Changes to an antibody Fv against a translation elongation factor-like protein

The target was a translation elongation factor-like protein from a Marinimicrobia bacterium: MKEEEIGYVSNFMGNISVVIIEMTSGTLETGDTVHFKGRTTDFSETVSSMQIDHESVDKVKKNDSLGLKVKNKVRKRDKVYKVVD

The starting Fv, with its heavy chain (HC) and light chain (LC) each numbered sequentially: VH: EVQLVESGPALVKPTQTLTLTCSFSGFSLSSDGVIVSWIRQPPGKALEWLALIAVNPILDYITYSSSLKTRLTISKDTSKSQVVLTMTNMDPVDTATYYCARVVINTERGLGYIDLWGRGTLVTVSS VL: QPVLTQPPSASGTPGQRVTISCSGSSSIIGKGSVSWYQQVPGTAPKLLIYGGNKRASGVPDRFSGSKSATSASLAISGLQSEDEADYYCAALLIETILYLVFGGGTKLTVL

A model of the two together, with the target as the first chain:
Amino acid sequence: MKEEEIGYVSNFMGNISVVIIEMTSGTLETGDTVHFKGRTTDFSETVSSMQIDHESVDKVKKNDSLGLKVKNKVRKRDKVYKVVD
Amino acid sequence: EVQLVESGPALVKPTQTLTLTCSFSGFSLSSDGVIVSWIRQPPGKALEWLALIAVNPILDYITYSSSLKTRLTISKDTSKSQVVLTMTNMDPVDTATYYCARVVINTERGLGYIDLWGRGTLVTVSS
Amino acid sequence: QPVLTQPPSASGTPGQRVTISCSGSSSIIGKGSVSWYQQVPGTAPKLLIYGGNKRASGVPDRFSGSKSATSASLAISGLQSEDEADYYCAALLIETILYLVFGGGTKLTVL
């Protein structure tokens, strides 16, 4: 399984389970699989909805900050990888 | 005591943009996990949800009623402990009492509800 | 199509038990967080029940809630004249996006 590092977690809104991801490279689209990796974090999530600048979007790119709902807890500075086939 | 107070014009002409402010006392928007919603109620009619903002220093999470989405903008002013709603192209059917409200959400427990309502502000849209 | 349906009115006499229903889809009621609000005419709503069956602080024991996959219910036992108000159910979907919907409201008359 190949992965590309695409960004990192800048914050996690625990009450609503929303992660804020800072994109540092590549792109991310609805339907992609992301892998969160950190000291206490190791899980994958399918991207179902994303927000940039308070708008739902289907695609994000380098230098975007996005909100994404997730099923599991993440921590600040966890790395974000896009799973590529 | 925690309170929310709505402010804005009592009268708006058709086509104008409405701006409403929700001010907090006894509570700060800089607190982590704050969630605010706007709800309206036309005279004698049901409550209608408009928008919700979950405040975060880096990026807010925002949702809108799908039927009104193109007319609504919700934002925050953290320095003033305020949440602002704008609604464009007002029409007489938009005459309503507008409420701001504090929302509590705990996703792990599957809980979401309004725990505190403002007193509401009546906005009349008329020529 | 209404997302949450309530009867437009309900009535009872002091001391009776009254039930107000709220029906909707399993994706909203079943998966959402259901809450109930009381609105005395001329005032803002206030929270009565959250999480389907939990009473808010300061709400008397005679108010209770329950829910199933497609229905929620508010029961008021020992009905009192001050219970005359409008009652709204609401569901907040929190799983995929934050989405709030209200029922049409029920006017409760105490005879």
């Amino acid at each position: 399984m190949k992965e590309e590092e695409i960004g990192y977690v800048s914050n996690f809104m625990g009450n609503i389970s929303v992660v804020i991801i800072e994109m540092t490279s590549g792109t991310l689209e609805t339907g992609d699989t992301v892998h969160f990796k950190g000291r206490t974090t190791d899980f994958s999530e399918t991207v179902s909805s994303m927000q940039i600048d308070h708008e739902s979007v289907d695609k994000v790119k380098k230098n975007d900050s996005l909100g994404l709902k997730v099923k599991n807890k993440v921590r600040k500075r966890d790395k974000v990888y896009k799973v590529v086939d | 005591e925690v309170q929310l107070v709505e402010s804005g014009p009592a009268l708006v002409k058709p086509t104008q943009t409405l701006t409403l402010t929700c001010s907090f006392s006894g509570f700060s928007l800089s607190s982590d996990g704050v969630i605010v919603s706007w709800i309206r109620q036309p005279p004698g009619k049901a409550l209608e949800w408009l928008a919700l903002i979950a405040v975060n220093p880096i990026l807010d999470y925002i949702t809108y009623s799908s039927s009104l989405k193109t007319r609504l903008t919700i934002s925050k002013d953290t320095s003033k402990s305020q949440v602002v709603l704008t609604m464009t192209n007002m029409d007489p059917v938009d005459t309503a009492t507008y409420y701001c409200a504090r929302v509590v959400i705990n996703t792990e427990r599957g809980l979401g509800y309004i725990d505190l309502w403002g007193r509401g502000t009546l906005v009349t849209v008329s020529s | 199509q209404p997302v949450l349906t309530q009867p437009p009115s309900a009535s009872g006499t002091p001391g009776q038990r009254v039930t107000i229903s709220c029906s909707g889809s399993s994706s909203i009621i079943g998966k959402g967080s259901v809450s109930w609000y009381q609105q005395v005419p001329g005032t803002a709503p206030k929270l009565l029940i959250y999480g389907g069956n939990k009473r808010a602080s300061g709400v008397p024991d005679r108010f209770s809630g329950s829910k199933s996959a497609t229905s929620a219910s508010l029961a008021i036992s020992g009905l009192q004249s001050e219970d005359e108000a409008d009652y709204y159910c609401a569901a907040l979907l929190i799983e995929t996006i934050l989405y709030l919907v209200f029922g049409g409201g029920t006017k409760l008359t105490v005879l």

All structures and binding effects described here were computed, not observed in experiments.

HC T107R, in CDR-H3, was predicted to be strongly unfavorable for binding. The threonine had hydrogen-bonded to the backbone of target N15 through both its main chain and its side chain, and had rested against target I16 and S17. With arginine, the complex could not be modelled reliably. A long, positive side chain may have been a poor match so near target K69 and K71. The starting design was kept.

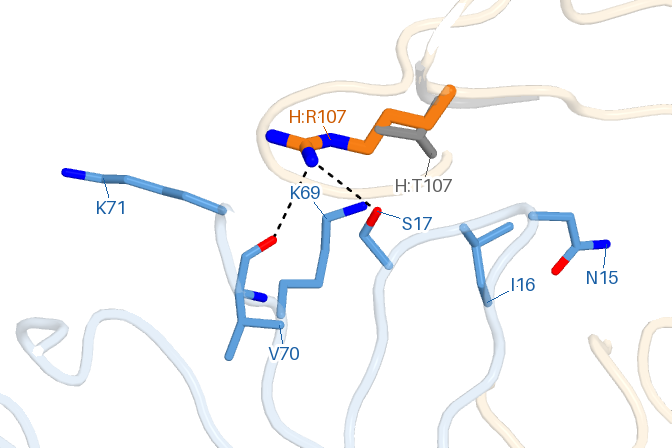
HC T107R beside target N15, I16, S17 and K69 to K71, with the old side chain gray, the new one orange and target residues blue. The close-ups each come from a single predicted structure, whose polar contacts are dashed; the discussion ignores those that don't recur across predictions.

Predicted engagement of the target by the LC L98I variant persisted about unchanged. Leucine and isoleucine at this CDR-L3 position both lay against target I16, suggesting that the hydrophobic contact tolerated either branching pattern. The leucine was retained.

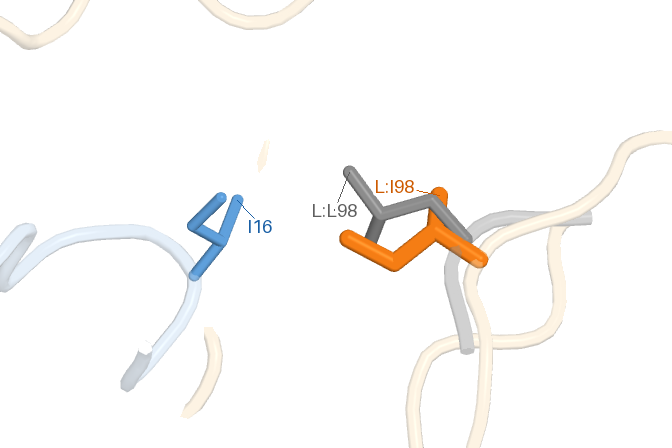
LC L98I with target I16.

The LC E95D variant was expected to engage the target about as strongly as the starting design did. This CDR-L3 glutamate had only grazed target K69. Aspartate kept the negative charge and brushed both K69 and K71 of the target, but formed no salt bridge with either. The change was not adopted.

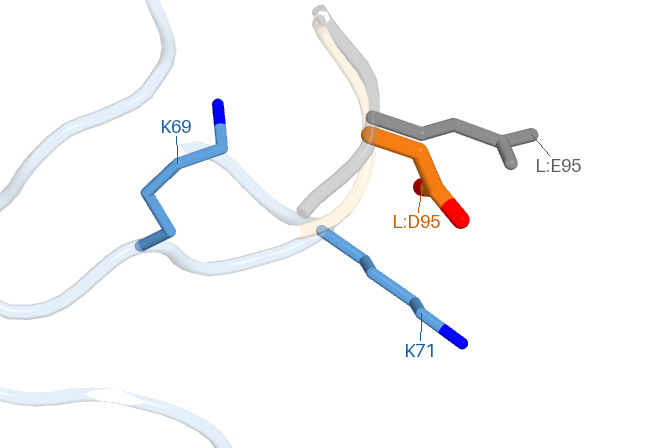
LC E95D with target K69 and K71.

The calculations indicated that HC V55L, in CDR-H2, was roughly neutral toward complex formation. Like valine, the larger leucine made only glancing contact with target M13. Elsewhere, HC T107 stopped packing against target I16, at no evident cost. The valine stayed.

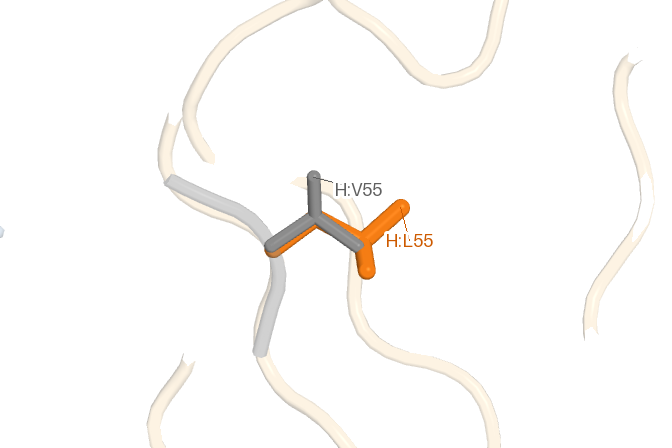
HC V55L, with no target residue close enough to be drawn.

Following LC T96G, the target was predicted to be bound about as well as before. The threonine, in CDR-L3, had lightly touched target S49 and K69, and glycine still skimmed K69. HC T107 again lost its contact with target I16. The side chain at LC 96 apparently contributed little, and the starting design remained the best design so far.

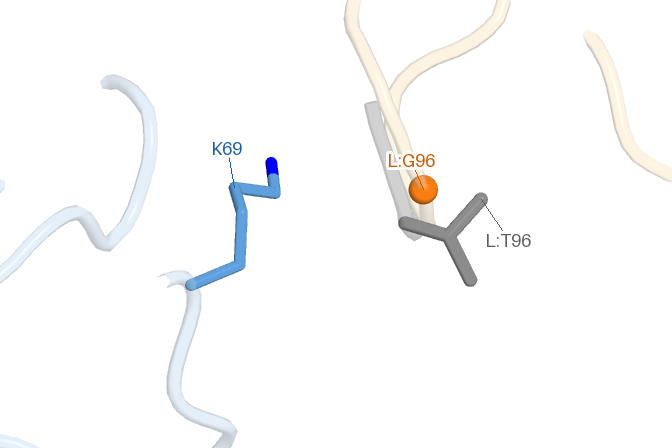
LC T96G with target K69.

Together, HC N56L, HC P57H and LC T96Y were computed to be strongly unfavorable, and no trustworthy binding arrangement emerged. In CDR-H2, HC N56 had hydrogen-bonded to target N11 and sat against target M13 and I20. HC P57 had just reached target N11, and LC T96 had been peripheral. Losing the polar amide, freeing a loop restrained by proline or adding bulk could each have mattered, and their effects could not be separated. All three changes were dropped.

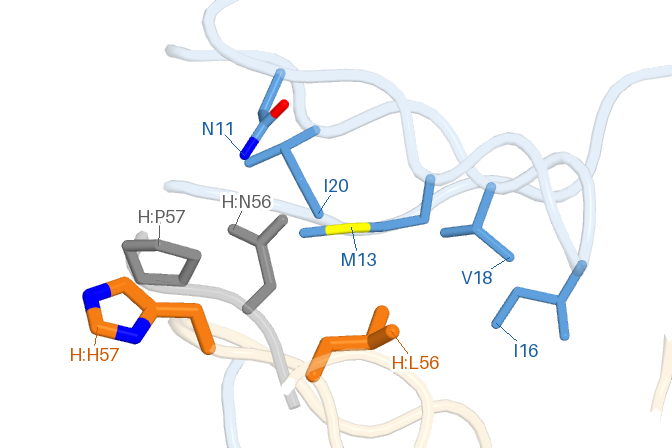
HC N56L and HC P57H with target N11, M13, I16, V18 and I20.

With HC Y61W, predicted engagement of the target intensified. The CDR-H2 tyrosine had lain against target I16, V18, Q51 and K69. Tryptophan kept I16, V18 and Q51 and reached S49 and G67, while the K69 contact dropped out of this model, as did the one between HC T107 and target I16. The broader indole ring probably covered more of the target's strand surface, where glycine and serine leave room for a flat group. This variant became the best design so far.

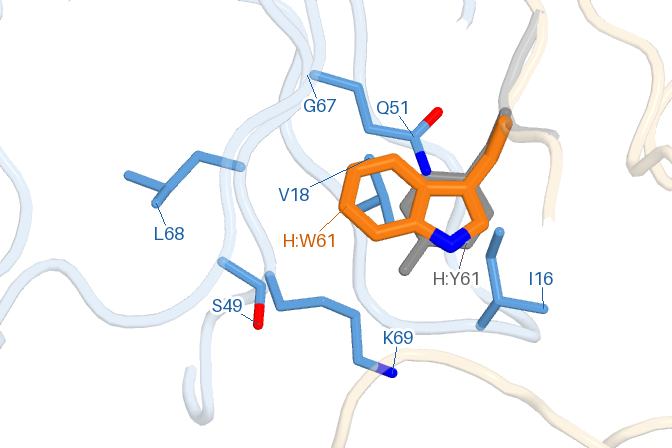
HC Y61W with target I16, V18, S49, Q51, G67, L68 and K69.

The HC I58L variant was predicted to engage the target less strongly than the best design so far. Isoleucine at this CDR-H2 position had contacted target S10, N11 and I20. Leucine kept S10 and N11 but lost I20, the hydrophobic partner. The two side chains are the same size, so branching next to the backbone was probably what suited this spot. The isoleucine was kept.

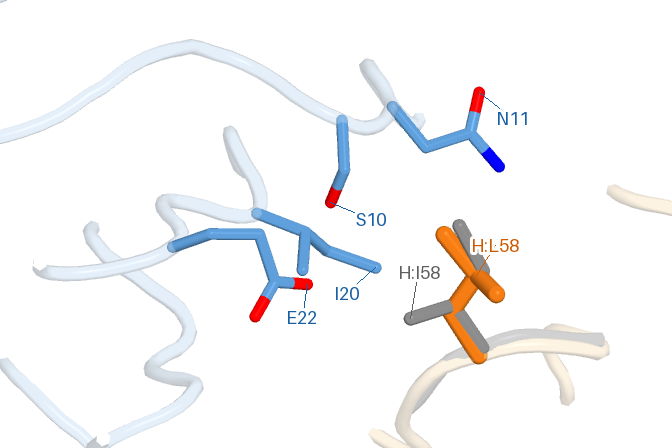
HC I58L with target S10, N11, I20 and E22.

The calculations indicated that HC D60Q, also in CDR-H2, disfavored complex formation. Aspartate had hydrogen-bonded to target H54. Glutamine did so too, adding a backbone hydrogen bond and packing against the histidine, while HC A54 gained contact with target I16. However, HC N56 lost its hydrogen bond to target N11, and HC I58 came away from target S10 and I20. The longer, neutral side chain may have improved its own contacts at the expense of the rest of the loop. It was not carried forward.

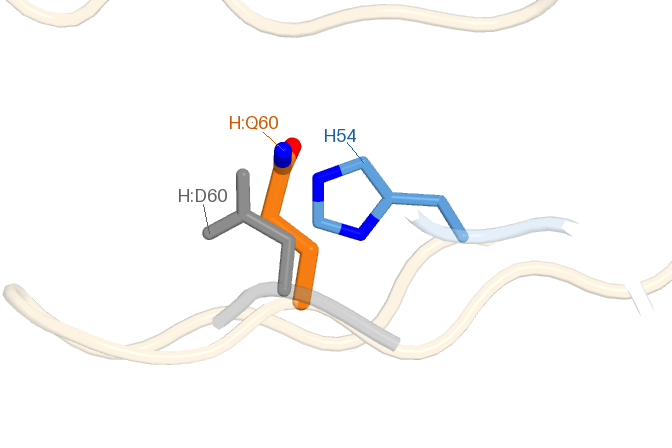
HC D60Q with target H54.

Following HC T107Y, the target was expected to be bound better than by the best design so far. Tyrosine gave up the threonine's side-chain hydrogen bond to target N15 but preserved the one between the backbones. It kept target S17, restored contact with I16 and extended to K71. An uncharged ring can lie along the hydrocarbon part of a lysine, which might explain why tyrosine fitted where arginine had not. The change was carried forward alongside HC Y61W.

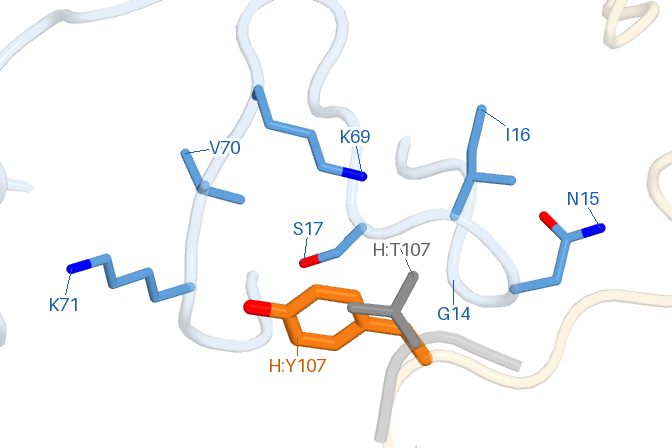
HC T107Y with target G14 to S17 and K69 to K71.

The combination of HC V55I, HC R109E and LC T96D was predicted to be favorable. The contacts did not explain this. HC 55 still only grazed target M13, LC 96 still only grazed target K69, and HC 109, in CDR-H3, had no persistent partner before or after. The binder did become more negative, which might have suited a surface bearing target K69, K71 and K73, but no change could be credited individually. All three entered the best design so far.

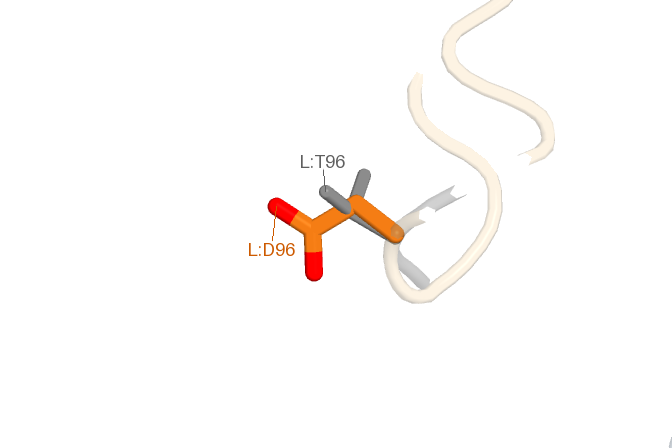
LC T96D, with no target residue close enough to be drawn.

Modelled engagement of the target by the HC Y107G variant waned. Glycine preserved the main-chain hydrogen bond with target N15 but lost the ring's packing against target I16, S17 and K71. A new contact between HC I58 and target N11 did not make up for it. The backbone bond alone evidently did not account for the value of this position, and tyrosine was retained.

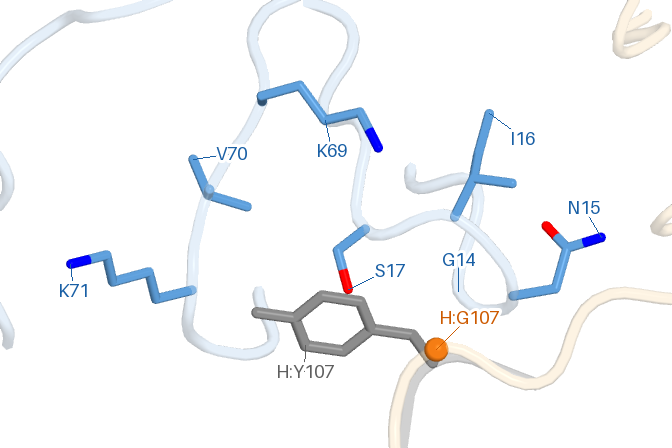
HC Y107G with target G14 to S17 and K69 to K71.

The HC Y107S variant was predicted to engage the target less strongly than the best design so far. Serine kept the main-chain bond and the contact with target I16, and its hydroxyl bonded to the backbone of target N15, as threonine's had. It lacked the tyrosine's contacts with target S17 and K71. Surface covered by the ring seemed to be worth more here than the extra hydrogen bond, and the tyrosine stayed.

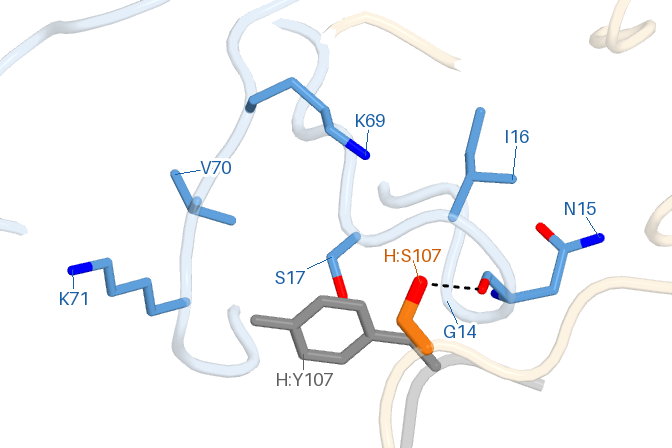
HC Y107S with target G14 to S17 and K69 to K71.

The calculations indicated that HC I55M was about neutral toward complex formation. Methionine, like the other residues tried here, hardly reached target M13. Nearby, HC L59 traded target S65 for G67, HC W61 picked up target M50, and HC D60 lost its hydrogen bond to target H54. These shifts had no clear net effect, and isoleucine was kept.

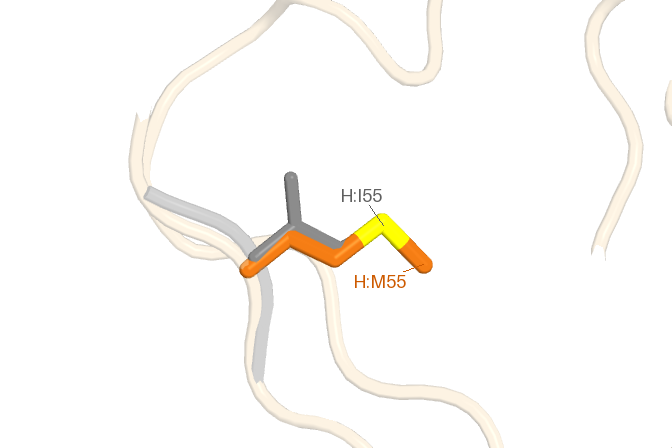
HC I55M, with no target residue close enough to be drawn.

Following HC A54P, HC Y107I and LC D96N, the target was expected to be bound far worse, and the variant could not be placed on it with confidence. HC A54, in CDR-H2, had been in slight contact with target M13 and I16, and LC D96 with target K69. HC Y107 had bonded to target N15 and covered I16, S17 and K71. Removing that ring had been costly before, but a proline that distorted CDR-H2 or the lost negative charge could also have contributed. None of the changes was kept.

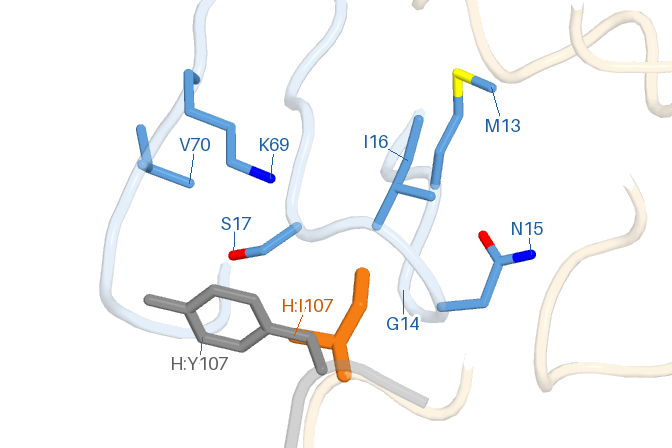
HC Y107I, with the variant laid onto the earlier design's pose, beside target M13 to S17, K69 and V70.

HC D60G, LC I94D and LC E95W together were computed to be strongly unfavorable. Glycine at HC 60 held target H54 only through a backbone hydrogen bond, without the aspartate's packing. In CDR-L3, LC 94 lost its backbone hydrogen bond to target K69 and all lasting contact, while LC 95, previously marginal, took up such a bond. HC N56 lost target I20, and HC I58 lost both S10 and I20. The pattern suggested a loosened CDR-H2, although no single change could be blamed. The variant was set aside.

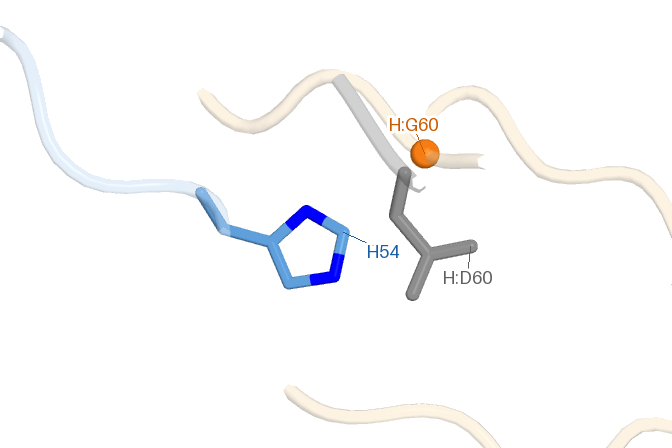
HC D60G with target H54.

Predicted engagement of the target by the HC N56G variant persisted about unchanged. In the best design so far, the asparagine rested on target M13 and I20 but no longer hydrogen-bonded to N11. Glycine only brushed M13. However, neighboring HC P57 settled against target N11 and I20, which may have compensated, and HC L59 moved from target S65 to G67. The asparagine was retained.

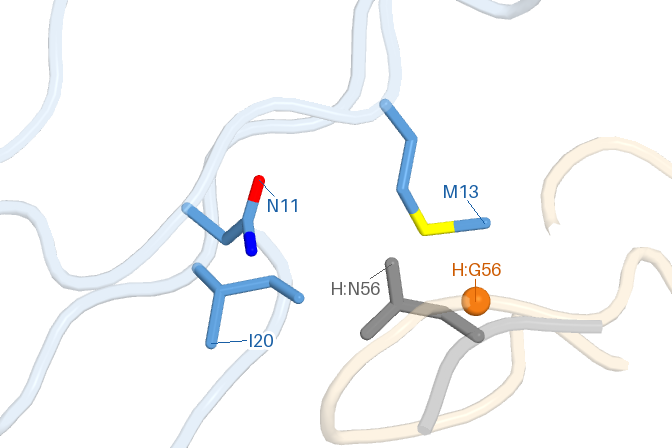
HC N56G with target N11, M13 and I20.

The HC N56W variant was predicted to engage the target far less strongly than the best design so far. Tryptophan kept target M13 and reached F12 but left I20. HC I58 lost target S10 and I20, and HC L59 again exchanged target S65 for G67. Since glycine had been tolerated, the likely problem was bulk, with the ring prying part of CDR-H2 off the target. The change was rejected.

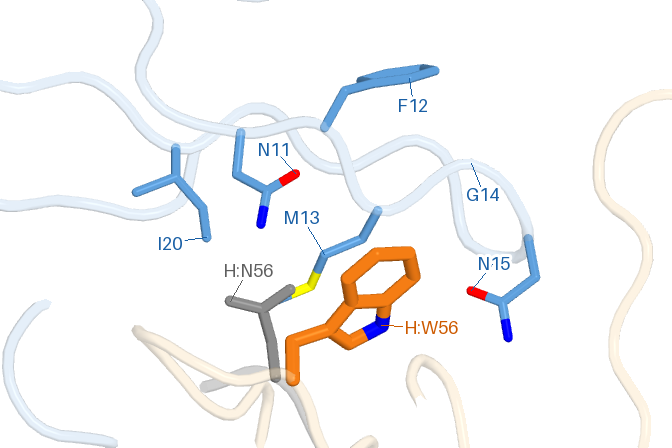
HC N56W with target N11 to N15 and I20.

The best design overall carried HC V55I, HC Y61W, HC T107Y, HC R109E and LC T96D. It was predicted to bind far better than the starting design, with a confidently modelled interface.

Final sequences: VH: EVQLVESGPALVKPTQTLTLTCSFSGFSLSSDGVIVSWIRQPPGKALEWLALIAINPILDWITYSSSLKTRLTISKDTSKSQVVLTMTNMDPVDTATYYCARVVINYEEGLGYIDLWGRGTLVTVSS VL: QPVLTQPPSASGTPGQRVTISCSGSSSIIGKGSVSWYQQVPGTAPKLLIYGGNKRASGVPDRFSGSKSATSASLAISGLQSEDEADYYCAALLIEDILYLVFGGGTKLTVL

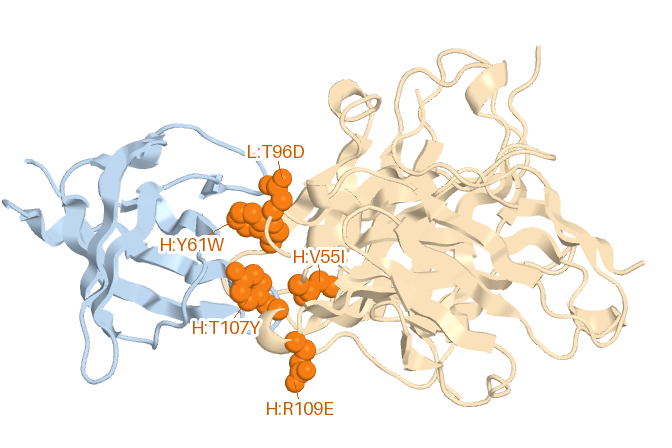
The whole final complex, with the target pale blue, the binder pale orange and side chains that differ from the start as orange spheres.

Overall, the predictions favored broad aromatic side chains at two positions. Tryptophan at HC 61 covered target I16, V18, S49, Q51, G67 and, in the final model, K69. Tyrosine at HC 107 covered target I16, S17 and K71 while its backbone bonded to N15. HC I105 and either leucine or isoleucine at LC 98 completed the hydrophobic cover of target I16.

Around target I20, the predictions favored a closely seated CDR-H2, with a small residue at HC 56, isoleucine at HC 58 and the original leucine at HC 59. Aspartate at HC 60 was preferred for target H54. The final model also held backbone hydrogen bonds from HC I62 to target Q51 and from LC I94 to target K69, and a salt bridge between HC E108 and target K73. Added negative charge appeared compatible with this lysine-bearing surface, though its benefit was never isolated, and the single changes tried at HC 55, LC 95 and LC 96 mattered little.

The predictions argued against arginine or very small residues at HC 107, a bulky ring at HC 56, leucine at HC 58 and glutamine at HC 60. Every variant in which HC 58 was seen to lose target I20 had weaker predicted binding, even when new contacts formed elsewhere.